Substitutions in an antibody Fv against a sigma factor from Actinomycetes

The target is a sigma factor from Actinomycetes; the sequence shown may be one domain of it.

Target sequence: MADRAIFQDFVVARSDRLLRFAYLLTHDWATAEDLLQESLAKAWFAWPGIDEPEAYVRRVLITTYTGVPVANSENPTDIALNCGY

Starting antibody, heavy chain then light chain, each numbered sequentially from its own first residue: VH: DVQLQESGPSLVKPSQTLSLTCSVTGDSIEYSTWSWIRKFPGNRLEYMGFVIYEPFPGYNPSLKSRISITRDTSKNQYYLDLNSVTTEDTATYYCANDEDYYWGQGTLVTVSA VL: DIVLTQSPATLSVTPGNSVSLSCRASQSVRSHLHWYQQKSHESPRLLIKYATTRESGIPSRFSGSGSGTDFTLSINSVETEDFGMYFCQQGRNLPFTFGGGTKLEIK

Predicted complex (target, then binder):
Amino acid sequence: MADRAIFQDFVVARSDRLLRFAYLLTHDWATAEDLLQESLAKAWFAWPGIDEPEAYVRRVLITTYTGVPVANSENPTDIALNCGY
Amino acid sequence: DVQLQESGPSLVKPSQTLSLTCSVTGDSIEYSTWSWIRKFPGNRLEYMGFVIYEPFPGYNPSLKSRISITRDTSKNQYYLDLNSVTTEDTATYYCANDEDYYWGQGTLVTVSA
Amino acid sequence: DIVLTQSPATLSVTPGNSVSLSCRASQSVRSHLHWYQQKSHESPRLLIKYATTRESGIPSRFSGSGSGTDFTLSINSVETEDFGMYFCQQGRNLPFTFGGGTKLEIK
Repeated sequence: MADRAIFQDFVVARSDRLLRFAYLLTHDWATAEDLLQESLAKAWFAWPGIDEPEAYVRRVLITTYTGVPVANSENPTDIALNCGY
Repeated sequence: DVQLQESGPSLVKPSQTLSLTCSVTGDSIEYSTWSWIRKFPGNRLEYMGFVIYEPFPGYNPSLKSRISITRDTSKNQYYLDLNSVTTEDTATYYCANDEDYYWGQGTLVTVSA
Repeated sequence: DIVLTQSPATLSVTPGNSVSLSCRASQSVRSHLHWYQQKSHESPRLLIKYATTRESGIPSRFSGSGSGTDFTLSINSVETEDFGMYFCQQGRNLPFTFGGGTKLEIK
């Protein structure tokens, strides 16, 4: 409950910035919206372990869009997979 | 705090390549959007392009055949290369962060024979 | 490319009076309109983002309004440090574009 409220506050405060970043990555607003939704879902499941959430979401946007896994690092996707993804 | 500093030559001859460096301190460039913007004499501003992740930069179509924006995360720097310059490329060049709207101080580049 | 037309080109004002600066877009940019101030020999400074959101550290005498194609920057009780150039920028469609600017000068 508290973690969900903190995540929702983060999304509200940063959504315009993150959507702009997704648009710059995809060059298309509809694709950017879909990409951001997918990336925020991953961040939701990793939320308890995220130290710098905006930087984390930007990394997820890039890796999700390019299809390039996060190599040789603490992979946030592993946290999402543990939560049933 | 994040600081951006442009560096490079102040004078470039026509037909040469204009090459500038933006040095970033106070944050990593790896997962952010880094852009180049120029201001012509007469106060007209032009968004030149950006880089997030190589090899996928985005360029203003007016410059696409001449522009390259690259980065080196190990030096925390990103770069502008503008080929085949003319006197119409004389401008003050700024590097900028697109997430938090930080701008460098700008560097005047004059293209002259 | 989306053309942003700023008017007037020059605005002369006595300190203490209020002014409004206009920016019109050639097509809808929704709320993706940002306002910058640039004083002589300085880099641009963001004042207002997304049409209405004042950037941290910007005095409350600055406010933005509008959406779609018509936008206004208002300065209530202009102070001497406010003189300089003002630019709007759209962030809706690549390539992002700037208006031609309004020069705010002392009357």

Every verdict on binding here is a prediction resting on a modelled interface, so structures and outcomes alike are computed, not measured.

Problem: The starting antibody is the first parent, the design against which a step is compared. What happens with isoleucine in place of heavy-chain Glu99, in CDR-H3, and lysine in place of light-chain Leu94, in CDR-L3?

Solution: The pair is predicted to weaken binding by a wide margin, so the parent stays. In the parent, Glu99 makes a backbone hydrogen bond to target Arg17 and packs against target Phe21 and Arg58, while Leu94 lies against target Tyr23, Leu24 and His27. The variant has no reliable modelled placement, so its new contacts are unknown. One likely reason is charge: isoleucine removes a negative group near arginines, and lysine brings a positive one to greasy Leu24.

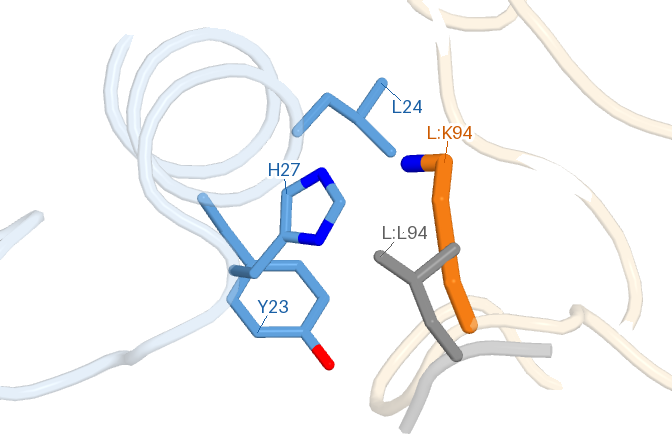
Light-chain Leu94 (gray) and its lysine replacement (orange), laid onto the earlier design's pose, with target Tyr23, Leu24 and His27 in blue. In every panel, a dashed line is a polar contact in that particular model; the discussion ignores those that don't recur across predictions.

Problem: Next come threonine in place of heavy-chain Pro57, in CDR-H2, and glutamate in place of heavy-chain Asp98, in CDR-H3. How does the parent respond?

Solution: This step comes out ahead in the prediction, and both substitutions are carried forward. Pro57 has no steady target contact, and Thr57 only grazes target His27. Glu98 keeps what Asp98 had: a backbone hydrogen bond and a salt bridge to target Arg20, plus packing on target Leu24. Glutamate preserves the negative charge that suits Arg20, but the contacts do not show where the gain comes from.

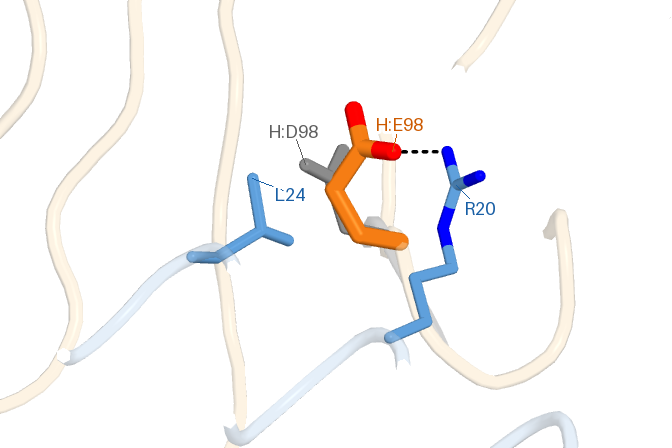
Glutamate in place of heavy-chain Asp98, with target Arg20 and Leu24.

Problem: Three heavy-chain substitutions arrive together: aspartate in place of Tyr31 and valine in place of Ser32, both in CDR-H1, and isoleucine in place of Phe50, in CDR-H2. Does the new parent tolerate them?

Solution: No; the step is computed to be strongly unfavorable, and the parent is kept. Asp31 retains the backbone hydrogen bond to target Arg58 and gains a salt bridge with target Arg59, but Tyr31's packing on Arg59 is gone. Val32 loses the hydrogen bond that Ser32 made to Arg58, while Ile50 still touches target Leu24. Heavy-chain Glu99 also ends up near target Glu54, a like charge. Perhaps the new salt bridge cannot repay the lost aromatic surface at position 31, though the three changes are not separated.

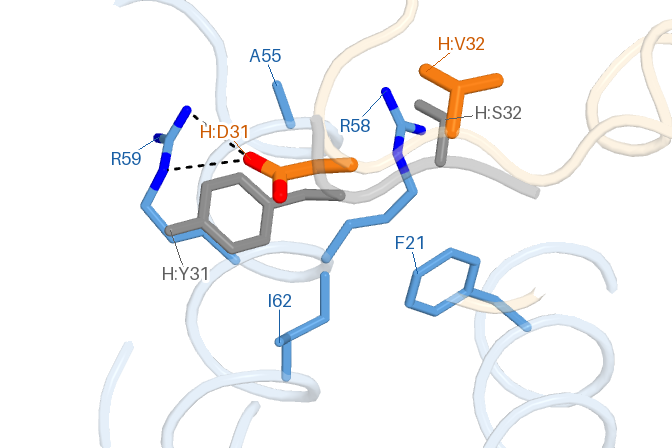
Aspartate in place of heavy-chain Tyr31 and valine in place of Ser32, with target Phe21, Ala55, Arg58, Arg59 and Ile62.

Problem: What follows from leucine in place of heavy-chain Tyr53 and tyrosine in place of Phe56, both in CDR-H2, with aspartate in place of Glu99 in CDR-H3?

Solution: The combination is expected to enhance affinity, and all three substitutions join the parent. Leu53 keeps Tyr53's packing on target Ile62 and adds target Val68. Tyr56 covers the same target residues as Phe56 did: Leu25, Tyr65 and Thr66. Asp99 keeps the backbone hydrogen bond to target Arg17, gives up Phe21, and forms a salt bridge with target Arg58. That new charge pairing may contribute, but the step does not isolate it.

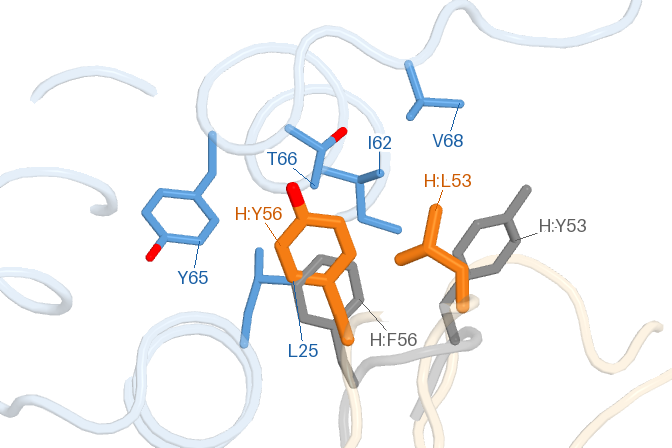
Tyrosine in place of heavy-chain Phe56 and leucine in place of Tyr53, with target Leu25, Ile62, Tyr65, Thr66 and Val68.

Problem: Can position 56 be smaller? This step places threonine in place of heavy-chain Tyr56 and, in light-chain CDR-L3, threonine in place of Gly91.

Solution: It is predicted to weaken binding, and the parent stands. Tyr56 spans target Leu25, Tyr65 and Thr66, whereas Thr56 reaches only Leu25. At light-chain position 91, glycine and threonine alike make only slight contact with target Arg20 and Trp29. Heavy-chain Tyr101 gains a hydrogen bond to Arg20, which does not rescue the result. Threonine is probably too small to cover what the tyrosine ring covers.

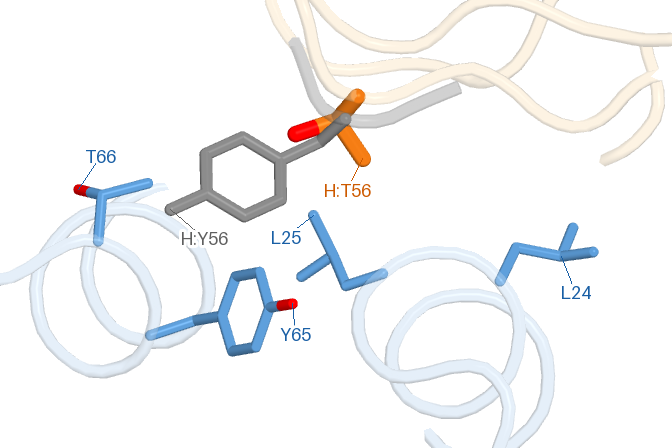
Threonine in place of heavy-chain Tyr56, with target Leu24, Leu25, Tyr65 and Thr66.

Problem: And larger? Tryptophan in place of heavy-chain Tyr56 is tried with arginine in place of heavy-chain Thr33, in CDR-H1, and isoleucine in place of light-chain Leu94.

Solution: The trio falls far behind in the prediction, leaving the parent unchanged. Before the step, Thr33 packs on target Leu24, Tyr56 on Leu25, Tyr65 and Thr66, and Leu94 on Tyr23, Leu24 and His27. Afterwards the model offers no trustworthy placement, so no new contacts can be described. Arginine's bulk and charge beside Leu24 are a plausible cause, but tryptophan and isoleucine cannot be cleared.

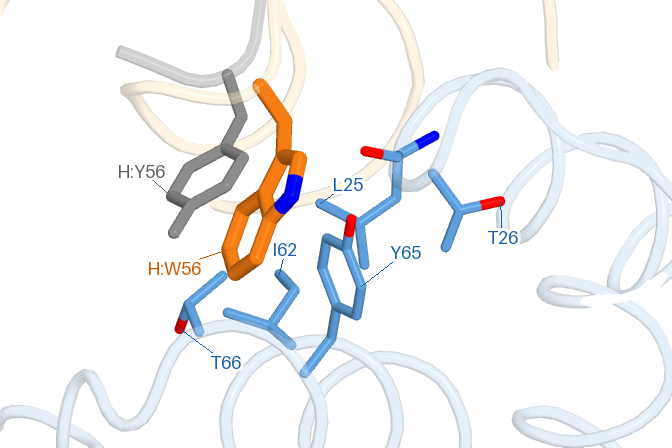
Tryptophan in place of heavy-chain Tyr56, laid onto the earlier design's pose, with target Leu25, Thr26, Ile62, Tyr65 and Thr66.

Problem: CDR-H1 now receives two conservative substitutions, phenylalanine in place of heavy-chain Tyr31 and serine in place of Thr33. Do they matter?

Solution: Hardly: predicted binding is about level with the parent, which is retained. Tyr31 packs on target Arg59 and Ile62; Phe31 keeps Arg59, exchanges Ile62 for target Val70, and shows a backbone hydrogen bond to Arg58. Ser33 packs on target Phe21 where Thr33 packed on Leu24. The near tie may reflect how little changes in character, an aromatic ring for an aromatic ring and a small polar residue for another.

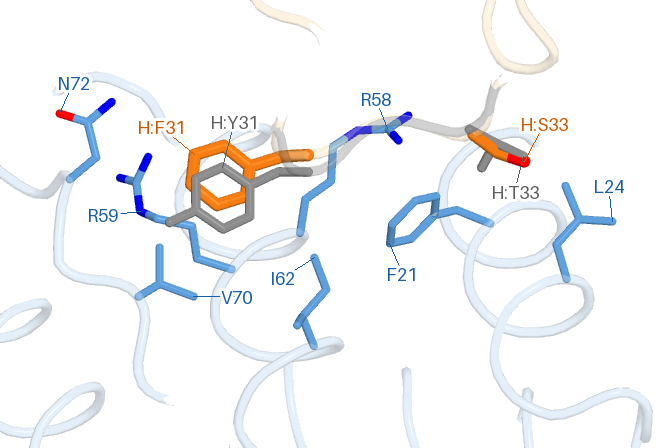
Phenylalanine in place of heavy-chain Tyr31 and serine in place of Thr33, with target Phe21, Leu24, Arg58, Arg59, Ile62, Val70 and Asn72.

Problem: What is the effect of lysine in place of heavy-chain Ser32, in CDR-H1, together with glutamine in place of heavy-chain Phe50, in CDR-H2?

Solution: The pair is computed to be favorable and becomes part of the parent. The contacts hardly move, however. Lys32, like Ser32, only brushes target Phe21 and Arg58, and Gln50 packs on target Leu24 just as Phe50 did. Lysine next to an arginine offers no obvious attraction, so the modelled contacts leave this improvement unexplained.

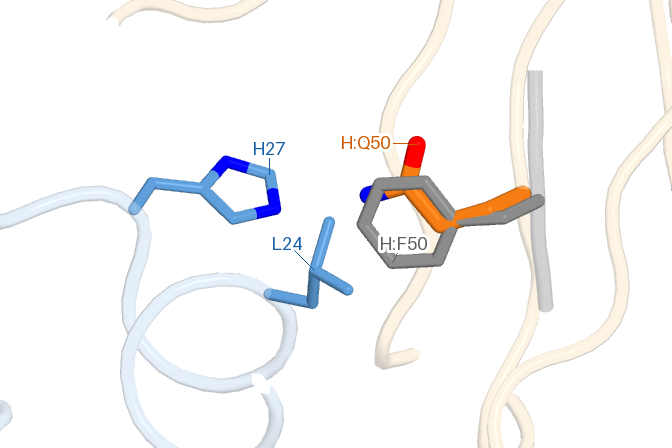
Glutamine in place of heavy-chain Phe50, with target Leu24 and His27.

Problem: Isoleucine now goes in at two places, in place of heavy-chain Thr33 and in place of light-chain Leu94. Does extra grease at position 33 help?

Solution: Together they are expected to reduce affinity, and the parent holds. Ile33 touches target Phe21 as well as Leu24, more than Thr33 does. Ile94 repeats Leu94's contacts: the backbone hydrogen bond to target Tyr23 and packing on Tyr23, Leu24 and His27. Meanwhile heavy-chain Gln50 loses its packing on Leu24. The bulkier Ile33 may be crowding its surroundings, though Ile94 could share the blame.

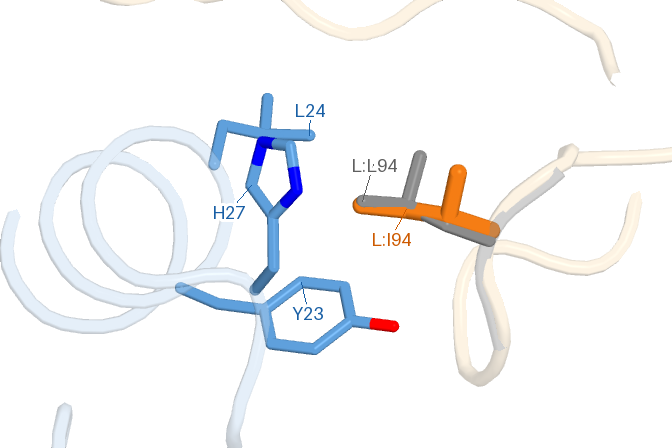
Isoleucine in place of light-chain Leu94, with target Tyr23, Leu24 and His27.

Problem: What if leucine stands in place of heavy-chain Thr33 while glutamine stands in place of heavy-chain Asp99?

Solution: This step is predicted to weaken binding severely, and neither substitution is kept. Leu33 reaches target Phe21 and Leu24. Gln99 keeps the backbone hydrogen bond to target Arg17 but trades Arg58 for Phe21, ending Asp99's salt bridge. Nearby, Lys32 now packs on Arg58 despite the like charge, Ile52 leaves Leu24, and Leu53 leaves Ile62. Gln50 swaps its packing on Leu24 for a hydrogen bond to that residue's backbone. A neutral glutamine cannot pair with Arg58 as aspartate does, which probably matters here.

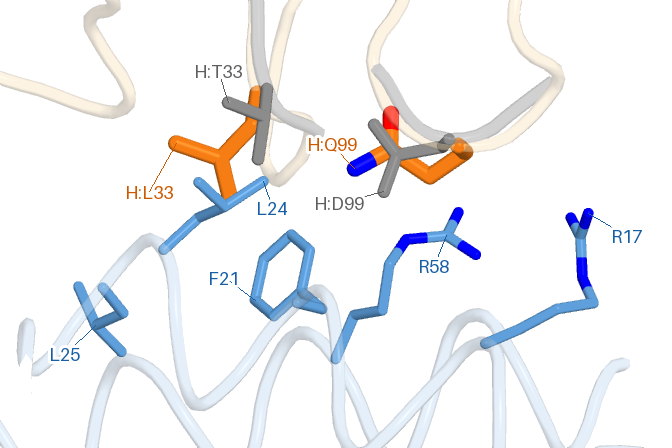
Glutamine in place of heavy-chain Asp99 and leucine in place of Thr33, with target Arg17, Phe21, Leu24, Leu25 and Arg58.

Problem: CDR-H2 takes phenylalanine in place of heavy-chain Gln50, restoring the starting residue there, and asparagine in place of Tyr56. How does that compare with the parent?

Solution: It comes out behind in the prediction, so the parent remains. Phe50 packs on target Leu24, as Gln50 does. Asn56 holds on to target Leu25 but drops Tyr65 and Thr66, and heavy-chain Leu53 loses Ile62. Asparagine's small polar side chain seems a poor substitute for tyrosine's ring, although the return of Phe50 may also count.

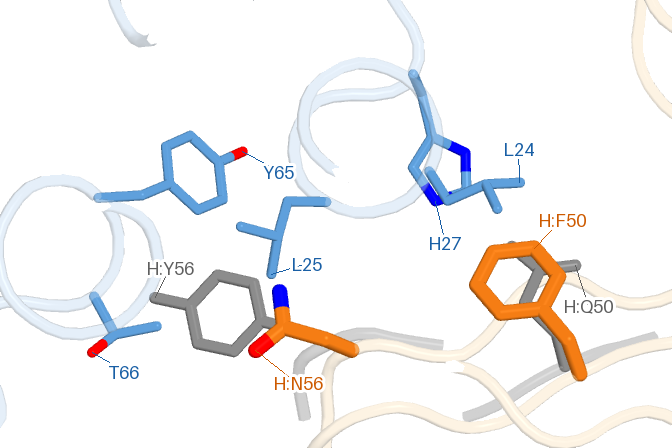
Asparagine in place of heavy-chain Tyr56 and phenylalanine in place of Gln50, with target Leu24, Leu25, His27, Tyr65 and Thr66.

Problem: Three scattered substitutions follow: valine in place of heavy-chain Lys32, phenylalanine in place of heavy-chain Leu53, and tyrosine in place of light-chain Phe96, in CDR-L3. Is the parent improved?

Solution: It is not; the set is computed to be unfavorable. Val32 only skims target Arg58, Phe53 packs on target Ile62 as Leu53 does, and Tyr96 keeps Phe96's packing on target Arg20, Tyr23 and Leu24. The one notable loss is indirect, as heavy-chain Ile52 no longer packs on Leu24. That is thin evidence, and the contacts do not settle which substitution is responsible.

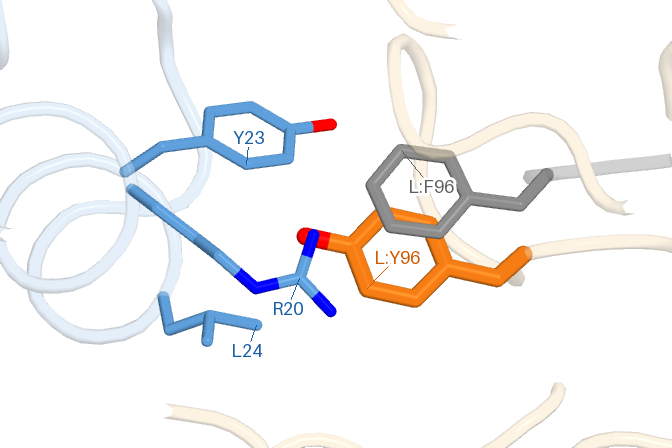
Tyrosine in place of light-chain Phe96, with target Arg20, Tyr23 and Leu24.

Problem: What do leucine in place of heavy-chain Tyr31, tyrosine in place of Lys32 and threonine in place of Tyr101, in CDR-H3, do to the parent?

Solution: They are predicted to weaken binding, and the parent is unchanged. Leu31 keeps the backbone hydrogen bond to target Arg58 and packs on Ala55, Arg58, Arg59 and Val70, but not Ile62. Tyr32 packs on Arg58. Thr101 makes no steady contact, where Tyr101 packed on target Arg20. The acidic residues of CDR-H3 also shift: Glu98 moves its salt bridge from Arg20 to Arg58, Asp100 pairs with Arg20, and Asp99 loses its backbone bond to Arg17. This reshuffling of charge pairs may be what costs affinity.

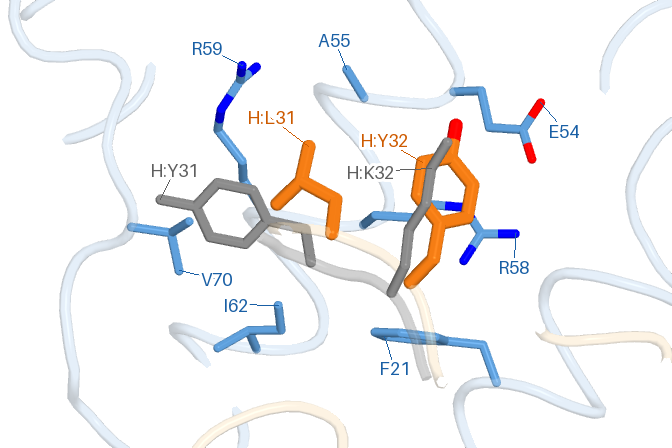
Leucine in place of heavy-chain Tyr31 and tyrosine in place of Lys32, with target Phe21, Glu54, Ala55, Arg58, Arg59, Ile62 and Val70.

Problem: Position 31 is changed again, with isoleucine in place of heavy-chain Tyr31, alongside serine in place of heavy-chain Asp99 and phenylalanine in place of light-chain Tyr50, in CDR-L2. What is the verdict?

Solution: A large loss of affinity is expected, and the parent survives. Ile31 packs on target Ala55, Arg58, Arg59 and Ile62 but lacks the backbone hydrogen bond to Arg58. Ser99 merely grazes target Arg17 and Arg58, whereas Asp99 bonded to the first and formed a salt bridge with the second. Light-chain Phe50 still packs on target Asp16. Serine's missing negative charge is a likely contributor, though not an isolated one.

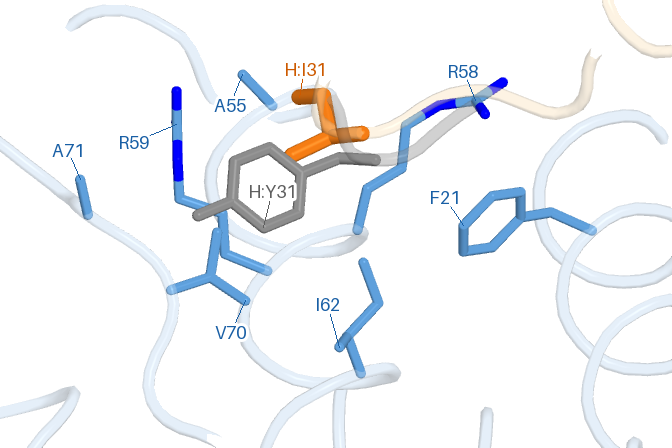
Isoleucine in place of heavy-chain Tyr31, with target Phe21, Ala55, Arg58, Arg59, Ile62, Val70 and Ala71.

Problem: Can light-chain CDR-L3 carry two more tyrosines, one in place of Arg92 and one in place of Phe96?

Solution: Yes, but without benefit: the prediction is about even, and the parent is kept. Tyr92 holds the backbone hydrogen bond to target Trp29 and still packs on it, while losing the backbone bond to target Tyr23. Tyr96 stays on Tyr23 and Leu24 but leaves Arg20. Tyrosine's aromatic ring suits Trp29 and Tyr23, which may offset the small losses.

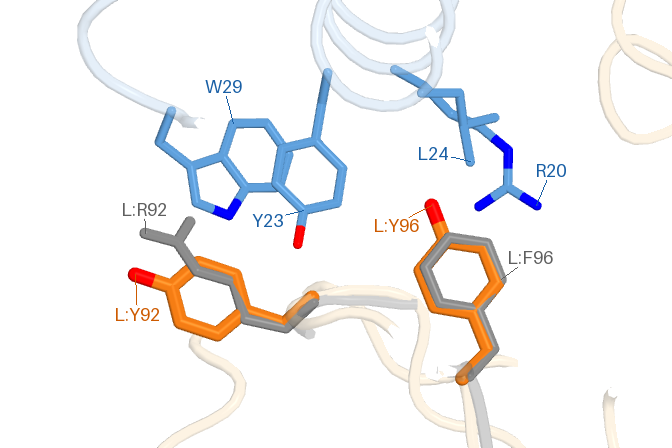
Tyrosine in place of light-chain Phe96 and of Arg92, with target Arg20, Tyr23, Leu24 and Trp29.

Problem: How does the parent fare with isoleucine in place of heavy-chain Thr33 and histidine in place of heavy-chain Ile52, in CDR-H2?

Solution: Very poorly; the step is computed to be highly unfavorable and is dropped. Ile52 packs on target Phe21, Leu24 and Leu25, but His52 keeps only Leu25. Ile33 touches Phe21 and Leu24, and heavy-chain Thr57 loses its backbone hydrogen bond to target His27. Histidine is more polar than isoleucine and probably fits this greasy patch less well, with Ile33 a possible second cause.

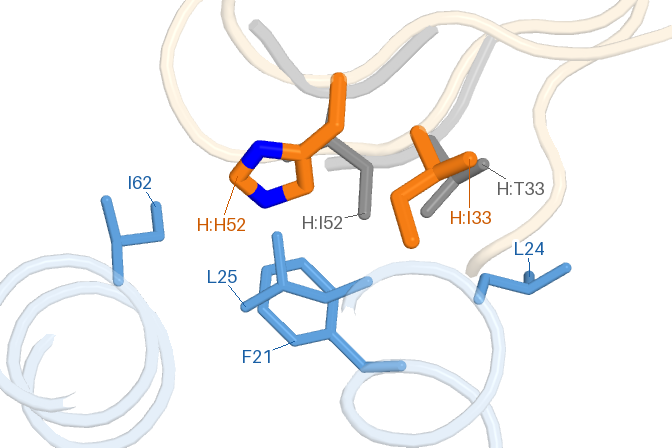
Histidine in place of heavy-chain Ile52 and isoleucine in place of Thr33, with target Phe21, Leu24, Leu25 and Ile62.

Problem: Phenylalanine in place of heavy-chain Tyr31 returns, now with methionine in place of Lys32 and tryptophan in place of Glu98. What changes?

Solution: Binding is predicted to weaken greatly, and the parent stays. Phe31 keeps Tyr31's contacts and adds packing on target Arg58 and Val70. Met32 only brushes target Phe21 and Arg58, as Lys32 does. Trp98 retains the backbone hydrogen bond to target Arg20 and the packing on Leu24, but the salt bridge to Arg20 is gone. Since tryptophan carries no charge to pair with Arg20, it is the likeliest culprit, though not a proven one.

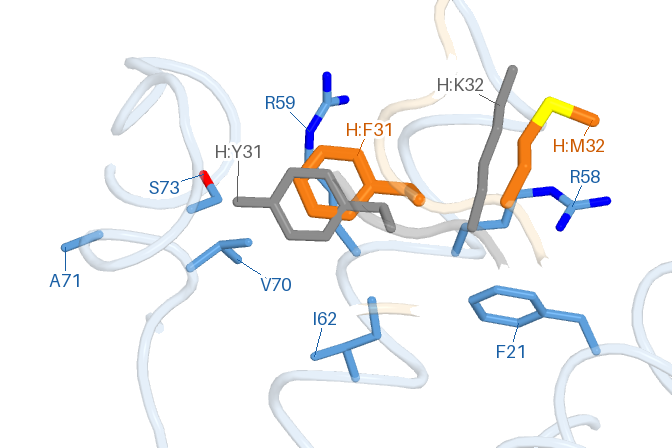
Phenylalanine in place of heavy-chain Tyr31 and methionine in place of Lys32, with target Phe21, Arg58, Arg59, Ile62, Val70, Ala71 and Ser73.

Problem: What comes of histidine in place of heavy-chain Leu53, arginine in place of light-chain Tyr50 and proline in place of light-chain Gly91?

Solution: The trio is expected to reduce affinity, so the parent is left as it was. Light-chain Arg50 packs on target Asp16 and gains a salt bridge with it. Pro91 touches target Arg20 and Trp29 only lightly, as Gly91 does. His53, however, barely meets target Ile62, where Leu53 packs firmly. Polar histidine probably suits Ile62 less than leucine, and the added salt bridge does not make up the difference.

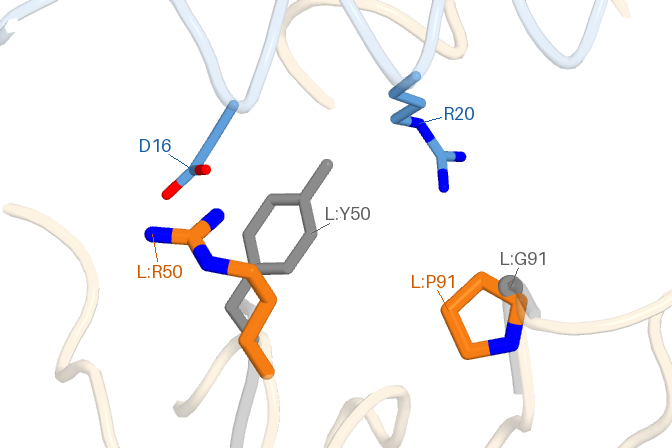
Arginine in place of light-chain Tyr50 and proline in place of Gly91, with target Asp16 and Arg20.

The last parent is therefore the best design overall, and it is predicted to bind far better than the starting antibody. It carries seven heavy-chain substitutions: Lys32, Gln50, Leu53, Tyr56, Thr57, Glu98 and Asp99.

Final design, heavy chain then light chain: VH: DVQLQESGPSLVKPSQTLSLTCSVTGDSIEYKTWSWIRKFPGNRLEYMGQVILEPYTGYNPSLKSRISITRDTSKNQYYLDLNSVTTEDTATYYCANEDDYYWGQGTLVTVSA VL: DIVLTQSPATLSVTPGNSVSLSCRASQSVRSHLHWYQQKSHESPRLLIKYATTRESGIPSRFSGSGSGTDFTLSINSVETEDFGMYFCQQGRNLPFTFGGGTKLEIK

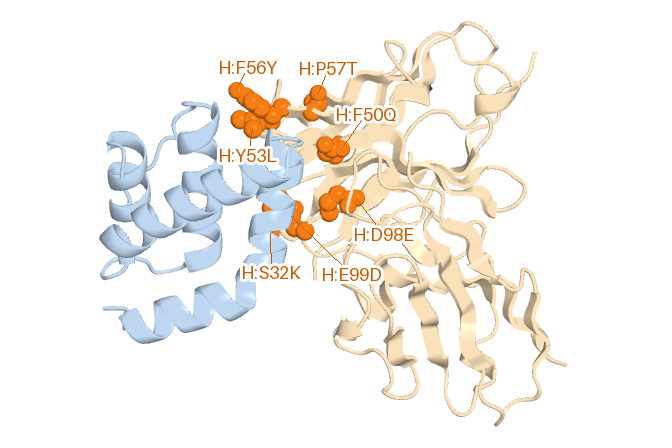
The whole final complex, target pale blue and binder pale orange, with the side chains that differ from the start as orange spheres.

Problem: What, then, does this target want from a binder?

Solution: The predictions favor acidic side chains in heavy-chain CDR-H3, facing a target surface rich in arginine. Glu98 pairs with Arg20, Asp99 with Arg58 and Asp100 with Arg17. Every step that puts an uncharged residue at 98 or 99 falls far behind, though always in company with other substitutions.

Heavy-chain CDR-H2 calls for greasy and aromatic side chains. Ile52 covers Phe21, Leu24 and Leu25, and Leu53 covers Ile62; histidine at either position sits in a losing step. Position 56 favors a ring the size of phenylalanine or tyrosine, over Leu25, Tyr65 and Thr66. Threonine and asparagine lose part of that cover, and tryptophan appears only in a step with no reliable pose.

In CDR-H1, position 31 accepts tyrosine or phenylalanine, while aspartate, leucine and isoleucine all appear in losing steps. Position 33 is best kept small, as threonine or serine; isoleucine, leucine and arginine there always accompany a loss. Lys32 and Gln50 arrive with a predicted gain that their contacts do not explain, so they are weaker guides.

On the light chain, Leu94 rests on Tyr23, Leu24 and His27, and no step replacing it succeeds, though none tests it alone. Positions 92 and 96 accept tyrosine together at no clear cost. The broad advice is to match the arginines with acids, cover the greasy helix faces with well-fitted nonpolar or aromatic side chains, and avoid bulk at heavy-chain position 33. A new salt bridge at the edge, as with Asp31 or light-chain Arg50, is not enough to carry a step in these predictions.